Nanobody designs against a Robbsia andropogonis thioesterase

Target, the thioesterase or one domain of it: MDAYGHVNNSMYFVYMDQLRILWLESLGLQRPVGQGPAVVNAFMNYRRQLIYPADIICTLYAKPPGRSSMNTRFDVRRQDQPDVVVSDGGATVVWTDYALGQSVPLPDALRARLPAPLA

Starting nanobody: DVQLVESGGGLVQPGGSLRLSCAASGRSVSRYTIGWFRQAPGKEREFVVAISRKGRTYDAVSLEGRFTISRDNAKNTVYLQINSLRPEDTAVYYCASSIRDYDLYRTTIIVLLYWGQGTLVTVSS

Predicted structure:
Amino acid sequence: MDAYGHVNNSMYFVYMDQLRILWLESLGLQRPVGQGPAVVNAFMNYRRQLIYPADIICTLYAKPPGRSSMNTRFDVRRQDQPDVVVSDGGATVVWTDYALGQSVPLPDALRARLPAPLA
Amino acid sequence: DVQLVESGGGLVQPGGSLRLSCAASGRSVSRYTIGWFRQAPGKEREFVVAISRKGRTYDAVSLEGRFTISRDNAKNTVYLQINSLRPEDTAVYYCASSIRDYDLYRTTIIVLLYWGQGTLVTVSS
């Protein structure tokens, strides 16, 4: 955390990563041993400073997936000012065979929770 | 197995009112934060209002109090009352549900992860 009581920029990535993990765990997916999500790209835009400690609302949603990938979107708002986006970001997640380092199709159970694929 | 289904959208006149419904299954609306968002074509999703499990409301100040959330636990449904409708309120309205309240690094976090399909509100000019 920064010495002036502001939320450090890296903490927004921590929030985004933790929420994605919680979301995936909440789905109760049965996944083959050695297969799972890999983040291949992540970004964050810092629109406003957030004074620490802060009560926040985070949203996480996915865009329509590809065969092996999904693009997630994330934003952070203050609970006392929820119409103002403090930070927004996203991540590209590829379902991966970890031993082979190769992409595999998203599990059907996960795909069923995502919007229809892009045209 | 959480599902949220929005309904009540339609075509309305400016200055009119509309009530949207978010019917939940797979969870009780009394145990989670439920919120409303909207998305106009070509725009980002915009926060409208939310209500916590304890009944605290979170309101978008820019919407000037025209949007009121309420909860009916017996029907397992959350409502959005929209008053004094304007053409700029035209959007798809989504409800969203939290997974749980969460403390992370001395920060209290409401996490909205479950989304409905949306209901279209069109305000004629």
């Amino acid at each position: 955390m920064d010495a002036y009581g502001h939320v450090n920029n890296s903490m927004y990535f921590v929030y985004m990563d933790q929420l994605r993990i919680l979301w995936l765990e909440s789905l109760g997916l049965q996944r083959p041993v050695g297969q799972g999500p890999a983040v291949v790209n992540a970004f964050m835009n810092y629109r406003r400073q957030l004074i620490y400690p802060a009560d926040i609302i985070c949203t996480l949603y996915a865009k329509p997936p590809g065969r092996s990938s999904m693009n997630t979107r994330f934003d952070v708002r203050r609970q006392d000012q929820p119409d103002v986006v403090v930070s927004d970001g996203g991540a590209t997640v590829v379902w991966t065979d970890y031993a082979l380092g190769q992409s595999v199709p998203l599990p059907d159970a996960l795909r069923a929770r995502l919007p229809a694929p892009l045209a | 197995d959480v599902q949220l289904v929005e309904s009540g959208g339609g075509l309305v006149q400016p200055g009119g009112s509309l009530r949207l419904s978010c019917a939940a299954s797979g969870r009780s609306v009394s145990r989670y934060t439920i919120g409303w968002f909207r998305q106009a074509p070509g725009k980002e999703r915009e926060f409208v209002v939310a209500i916590s499990r304890k009944g605290r409301t979170y309101d978008a100040v820019s919407l000037e109090g025209r949007f009121t959330i309420s909860r009916d636990n017996a029907k397992n449904t959350v409502y959005l009352q929209i008053n004094s409708l304007r053409p700029e309120d035209t959007a798809v309205y989504y409800c969203a549900s939290s997974i749980r309240d969460y403390d992370l690094y001395r920060t209290t976090i409401i996490v909205l992860l479950y989304w409905g399909q949306g209901t279209l509100v069109t305000v004629s000019s």

The site combined the target's Ala54–Tyr61 strand, a neighboring helical face bearing Tyr15, Leu19, Leu22 and Trp23, and a loop bearing Gln79, Pro82 and Asp83. The binder's CDR3 lay along that strand, paired to it by backbone hydrogen bonds from Thr108, Ile110 and Leu112, while CDR2 and framework residues met the target loop.

Nothing was measured in a laboratory: all structures and outcomes were computed predictions. Numbering is sequential along each chain and follows no antibody scheme. Each design introduced mutations into the template, meaning the best nanobody so far.

Design 1 combined p.Arg56Lys and p.Tyr105Phe and was expected to bind about as well as the starting template. Binder residue 56 lost a marginal contact with target Gln79. Phe105 kept the tyrosine's contact with target Met11 and also reached target Tyr52, suggesting that the hydroxyl was dispensable. Neither mutation was kept.

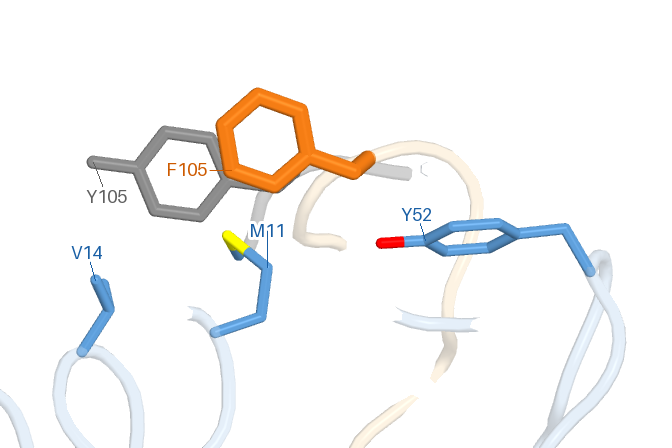
The p.Tyr105Phe mutation, with the old side chain in gray, the new one in orange and target Met11, Val14 and Tyr52 in blue. Here and below, any dashes link polar atoms that lie close in one sampled model; only those that persist from model to model count as bonds in the text.

With p.Asp59Tyr, p.Arg106Lys and p.Leu112Asp, design 2 was expected to be a much weaker binder and was dropped. Binder positions 59 and 106 only grazed the target before and after. Leu112, however, had rested on target Ile57 and Thr59, and aspartate lost both contacts along with the backbone bond to target Cys58. Framework bonds to target Arg47, Arg77 and Asp83 also broke. A charge in place of nonpolar packing was the likeliest cause, though it was not tested alone.

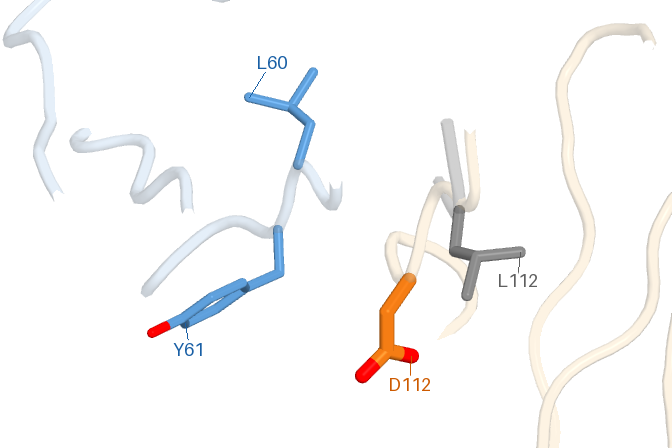
The p.Leu112Asp mutation near target Leu60 and Tyr61, with the old binder laid onto the new pose.

Design 3, carrying p.Asp59Ile and p.Leu112His, was expected to be a weaker binder. Ile59 made no lasting contact. His112 preserved the backbone bonds to target Cys58 and Leu60 but lost the packing on target Ile57 and Thr59, and binder Ile110 also came off Ile57. Backbone pairing apparently could not make up for a more polar side chain here. The template stayed.

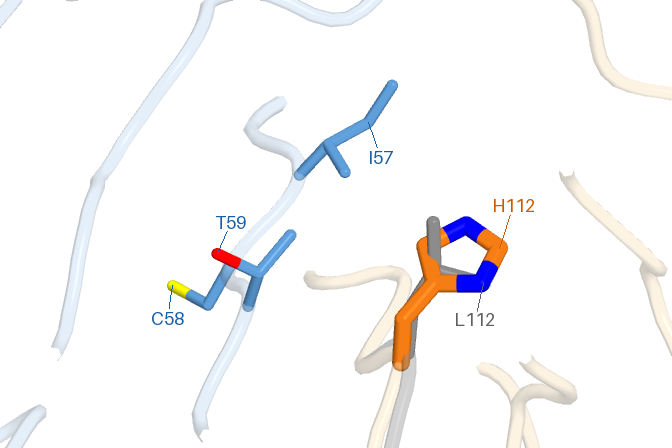
The p.Leu112His mutation beside target Ile57, Cys58 and Thr59.

In design 4, p.Tyr58Arg and p.Thr108Ser left expected binding about the same and were not adopted. Binder Arg58 bonded to the backbone of target Gln79, the residue on which tyrosine had leaned. Ser108 lost threonine's hydrogen bond to target Asp55 but added backbone bonds to target Ala54 and Gln79. Binder Ser62 let go of target Asp83, so gains and losses may have balanced.

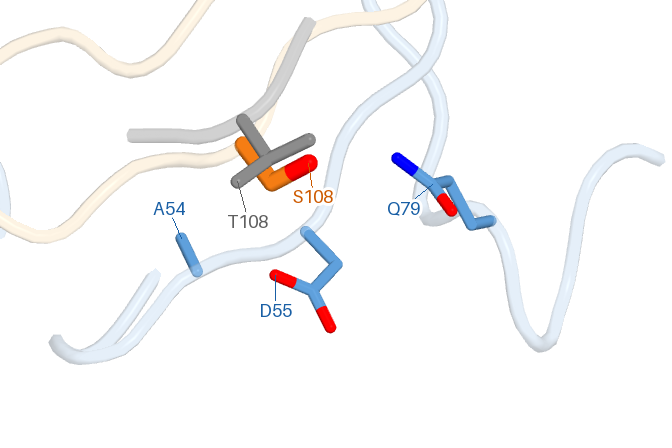
The p.Thr108Ser mutation with target Ala54, Asp55 and Gln79.

Design 5 paired p.Arg100Gly with p.Thr107Ile and was expected to be neither a stronger nor a weaker binder. Glycine removed a glancing contact with target Leu22. Ile107 kept threonine's packing on target Ala54 and Ile56 and extended it to Tyr15 and Tyr52. The added nonpolar contact brought no evident benefit, and the template stood.

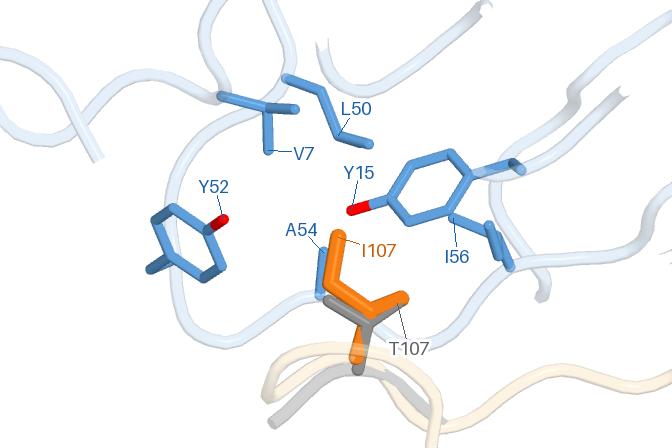
The p.Thr107Ile mutation among target Tyr15, Tyr52, Ala54 and Ile56.

The mutations p.Tyr58Trp and p.Leu113Arg gave design 6, which was expected to be a much weaker binder and was discarded. Binder residue 58 shifted from target Gln79 to Pro82. Leu113 had sat against target Trp23 and Leu60, and arginine retained only Trp23. Hydrogen bonds to target Ser26 and Asp83 also disappeared. A charge in this hydrophobic patch was plausibly costly, although the bulky tryptophan could have contributed.

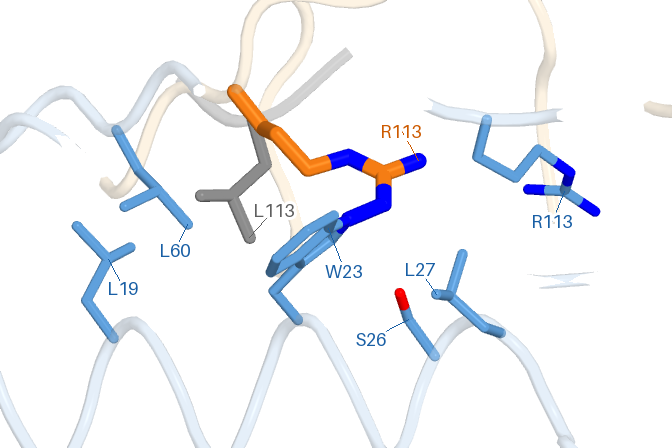
The binder's p.Leu113Arg mutation with target Leu19, Trp23, Ser26, Leu27, Leu60 and the target's own Arg113.

Design 7 introduced p.Tyr102Phe and p.Arg106Tyr, with little change in expected binding. Phe102 lost the tyrosine's contact with target Leu22, while Tyr106, like the arginine before it, only brushed target Pro53. Both side chains appeared peripheral, and neither mutation went forward.

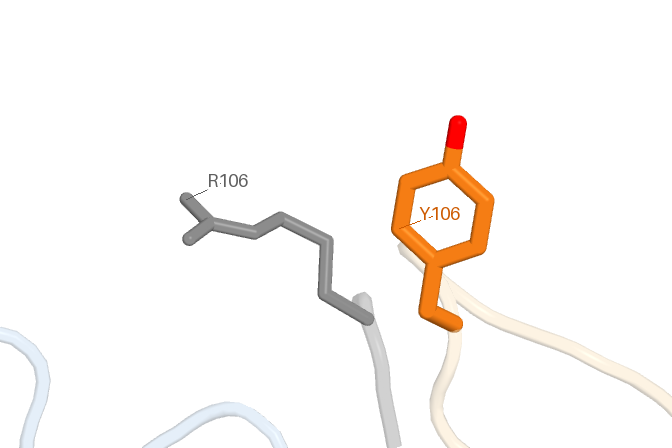
The p.Arg106Tyr mutation, with the old binder laid onto the new pose and no target residue near enough to draw.

Design 8 combined p.Thr108Asn and p.Leu112Phe and was expected to be a stronger binder, so it became the template. Asn108 traded the hydrogen bond to target Asp55 for packing and kept the backbone bond to target Ile56. Phe112 retained all of leucine's partners. Its broad nonpolar ring may have covered target Ile57 and Thr59 more fully, but the contacts did not reveal which mutation helped.

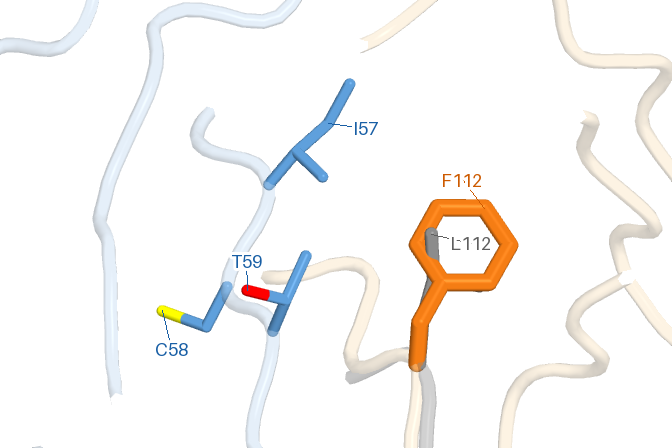
The p.Leu112Phe mutation beside target Ile57, Cys58 and Thr59.

With p.Tyr102Asp and p.Leu113Phe, design 9 was expected to match the new template and did not replace it. Asp102 gave up the contact with target Leu22, whereas Phe113 added target Leu19 and Leu22 to the existing Trp23 and Leu60 contacts. The helical patch seemed to have room for an aromatic ring, though the pair yielded no net gain.

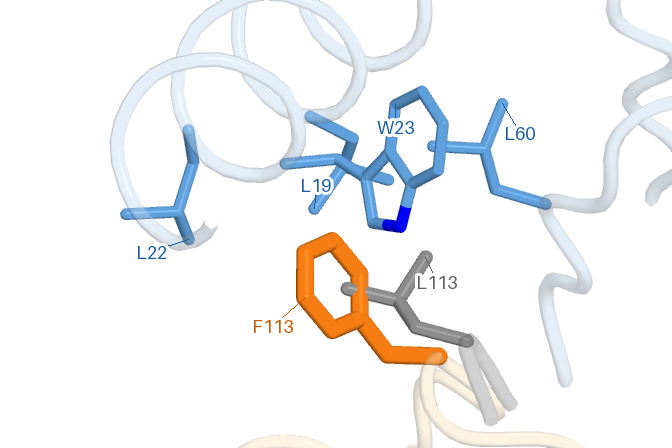
The p.Leu113Phe mutation among target Leu19, Leu22, Trp23 and Leu60.

Design 10 carried p.Tyr58Gln and p.Tyr114Arg and was expected to be a comparable binder. Binder Gln58 exchanged packing on target Gln79 for a bond to its backbone and a contact with target Pro82. Arg114 lost the tyrosine's hydrogen bond to target Ser26, which therefore looked nonessential. Both mutations were set aside.

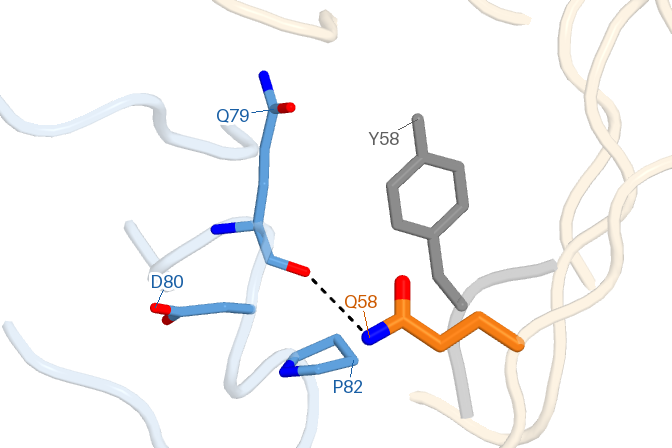
The p.Tyr58Gln mutation near target Gln79, Asp80 and Pro82.

For design 11, with p.Tyr58His and p.Tyr105Leu, expected binding was essentially unchanged, and so was the template. Binder His58 rested on target Gln79 as tyrosine had. Leu105 left target Met11 and Val14 and made a backbone bond to target Tyr52, suggesting that this position did not require a ring.

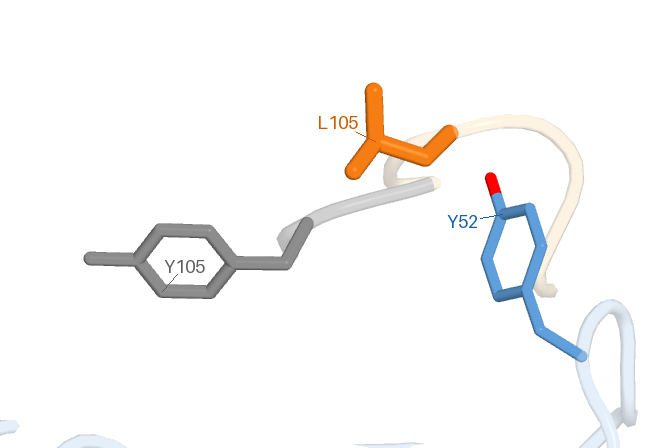
The p.Tyr105Leu mutation near target Tyr52, with the old binder laid onto the new pose.

Design 12 introduced p.Leu104Arg and p.Asn108Arg and was expected to be a stronger binder. Both were carried forward. Arg104 lost leucine's contact with target Tyr15 and found no stable partner. Arg108 kept asparagine's contacts and added hydrogen bonds, involving backbone atoms, with target Asp55 and Gln79. A positive side chain beside that aspartate was a reasonable explanation, but the two mutations were not separated.

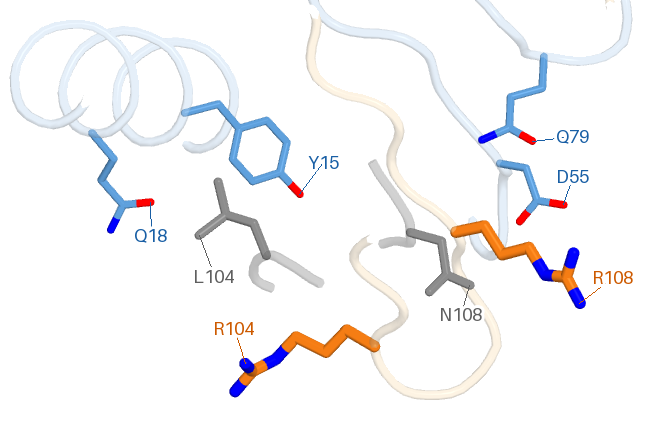
The p.Asn108Arg and p.Leu104Arg mutations with target Tyr15, Gln18, Asp55 and Gln79.

Design 13, with p.Thr107Ile, p.Arg108Glu and p.Phe112Leu, was expected to be a much weaker binder and was rejected. It could not be placed reliably on the target, so its contacts were unknown. Binder Ile107 had been tolerated in design 5 and Leu112 was the starting residue, so suspicion fell on Glu108, whose negative charge could repel target Asp55.

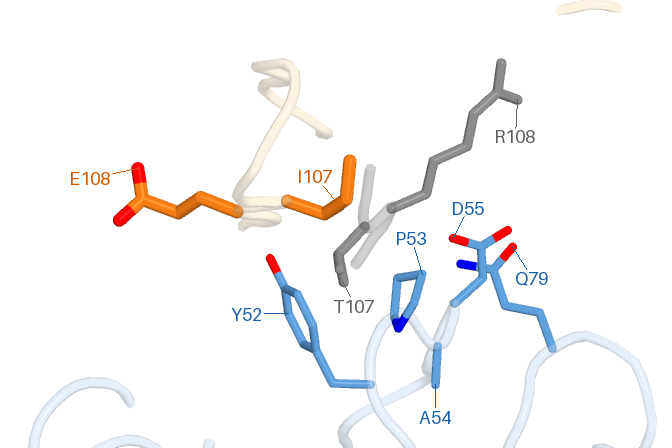
The p.Arg108Glu and p.Thr107Ile mutations, laid onto the earlier design's pose, with target Tyr52, Pro53, Ala54, Asp55 and Gln79.

Pairing p.Arg108Asn with p.Phe112Gln produced design 14, also expected to be a much weaker binder and also dropped. Again no trustworthy pose emerged. The mutations removed the positive charge beside target Asp55 and put a polar amide where phenylalanine had covered target Ile57 and Thr59. Because Asn108 had served in an earlier template, Gln112 seemed the larger liability.

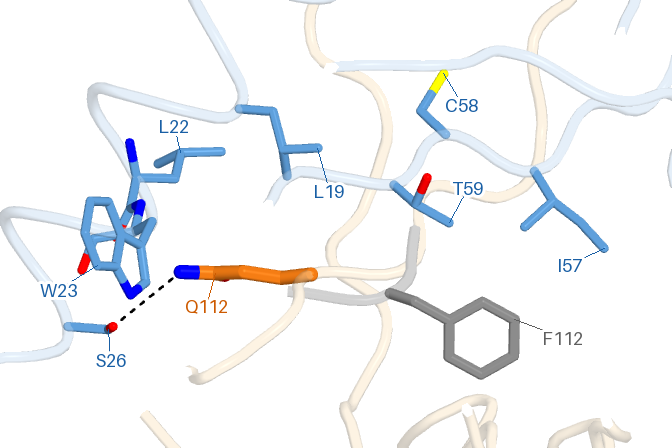
The p.Phe112Gln mutation with target Leu19, Leu22, Trp23, Ser26, Ile57, Cys58 and Thr59.

Design 15 combined p.Phe112Leu and p.Leu113Ala and was expected to bind much like the template, which was retained. Leu112 kept the backbone pairing and target Ile57, though not Thr59. Ala113 held target Trp23 but lost Leu22 and Leu60, while binder Ile99 and Arg100 picked up helix contacts, perhaps compensating. Smaller nonpolar residues thus appeared acceptable at both positions, which strengthened the case against Glu108 in design 13.

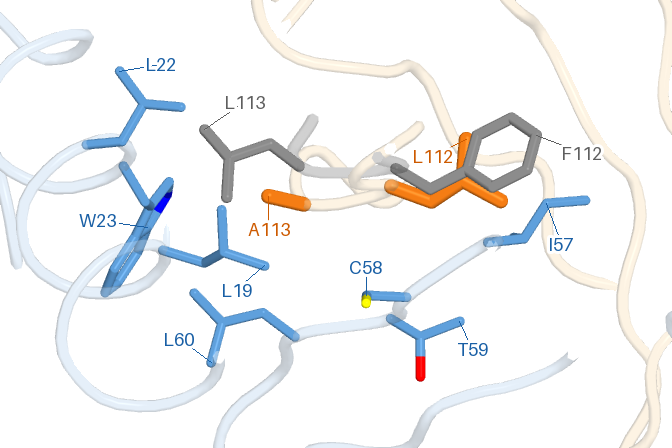
The p.Phe112Leu and p.Leu113Ala mutations with target Leu22, Trp23, Ile57, Thr59 and Leu60.

With p.Tyr105Arg, p.Thr107Val and p.Ile110Ala, design 16 was expected to be a much weaker binder and was not kept. Binder positions 105 and 107 lost only faint contacts around target Tyr52. Ala110 maintained the backbone bonds to target Ile56 and Cys58 but no longer reached target Ile57 or Gln79. Losing isoleucine's bulk probably mattered most, although no design isolated it.

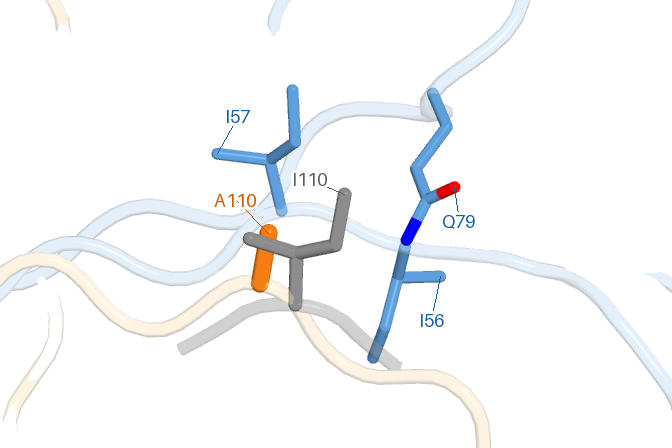
The p.Ile110Ala mutation beside target Ile56, Ile57 and Gln79.

Design 17 carried p.Ile99Leu, p.Asp103Arg and p.Val111Pro and was expected to be a stronger binder, making it the template. Leu99 and Pro111 touched target Leu22 and Leu19 respectively, as their predecessors had, and residue 103 had no lasting contact in either form. Nearby, binder Tyr102, Arg104 and Arg106 gained packing on target Leu22, Gln18 and Tyr52. Proline may have stiffened CDR3 in a suitable shape, but the mutated residues' own contacts did not explain the gain.

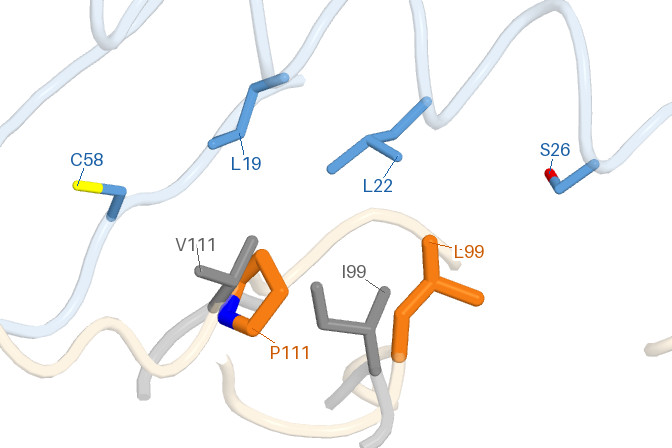
The p.Val111Pro and p.Ile99Leu mutations with target Leu19, Leu22, Ser26 and Cys58.

The best design overall was design 17: DVQLVESGGGLVQPGGSLRLSCAASGRSVSRYTIGWFRQAPGKEREFVVAISRKGRTYDAVSLEGRFTISRDNAKNTVYLQINSLRPEDTAVYYCASSLRDYRRYRTRIIPFLYWGQGTLVTVSS

It was expected to be a much stronger binder than the starting nanobody, and its interface was predicted with confidence. Its net mutations were p.Ile99Leu, p.Asp103Arg, p.Leu104Arg, p.Thr108Arg, p.Val111Pro and p.Leu112Phe, all in CDR3. In this complex, binder Arg108 formed a salt bridge with target Asp55.

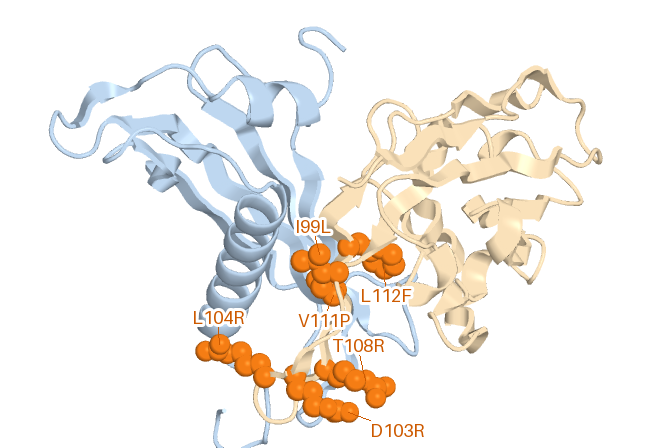
The whole final complex, with the target in pale blue, the binder in pale orange and side chains that differ from the start as orange spheres.

Overall, the predictions favored a CDR3 whose backbone at positions 108, 110 and 112 paired with target Ile56, Cys58 and Leu60, with side chains matched to the surface around them. That meant arginine at binder 108 beside target Asp55, isoleucine at 110 against target Ile57, and phenylalanine or leucine at 112 over target Ile57 and Thr59. Toward the target helix, they favored nonpolar residues: proline or valine at binder 111, and leucine at 113, where phenylalanine and alanine were also tolerated. The binder's framework residues Phe37, Phe47 and Trp115 packed along the same target strand but were never varied. Binder positions 58, 102, 105 and 114 each accepted at least some substitutions. The choices to avoid, all inferred from designs with several mutations, were a negative charge at 108, a very small side chain at 110, a polar or charged residue at 112 and arginine at 113.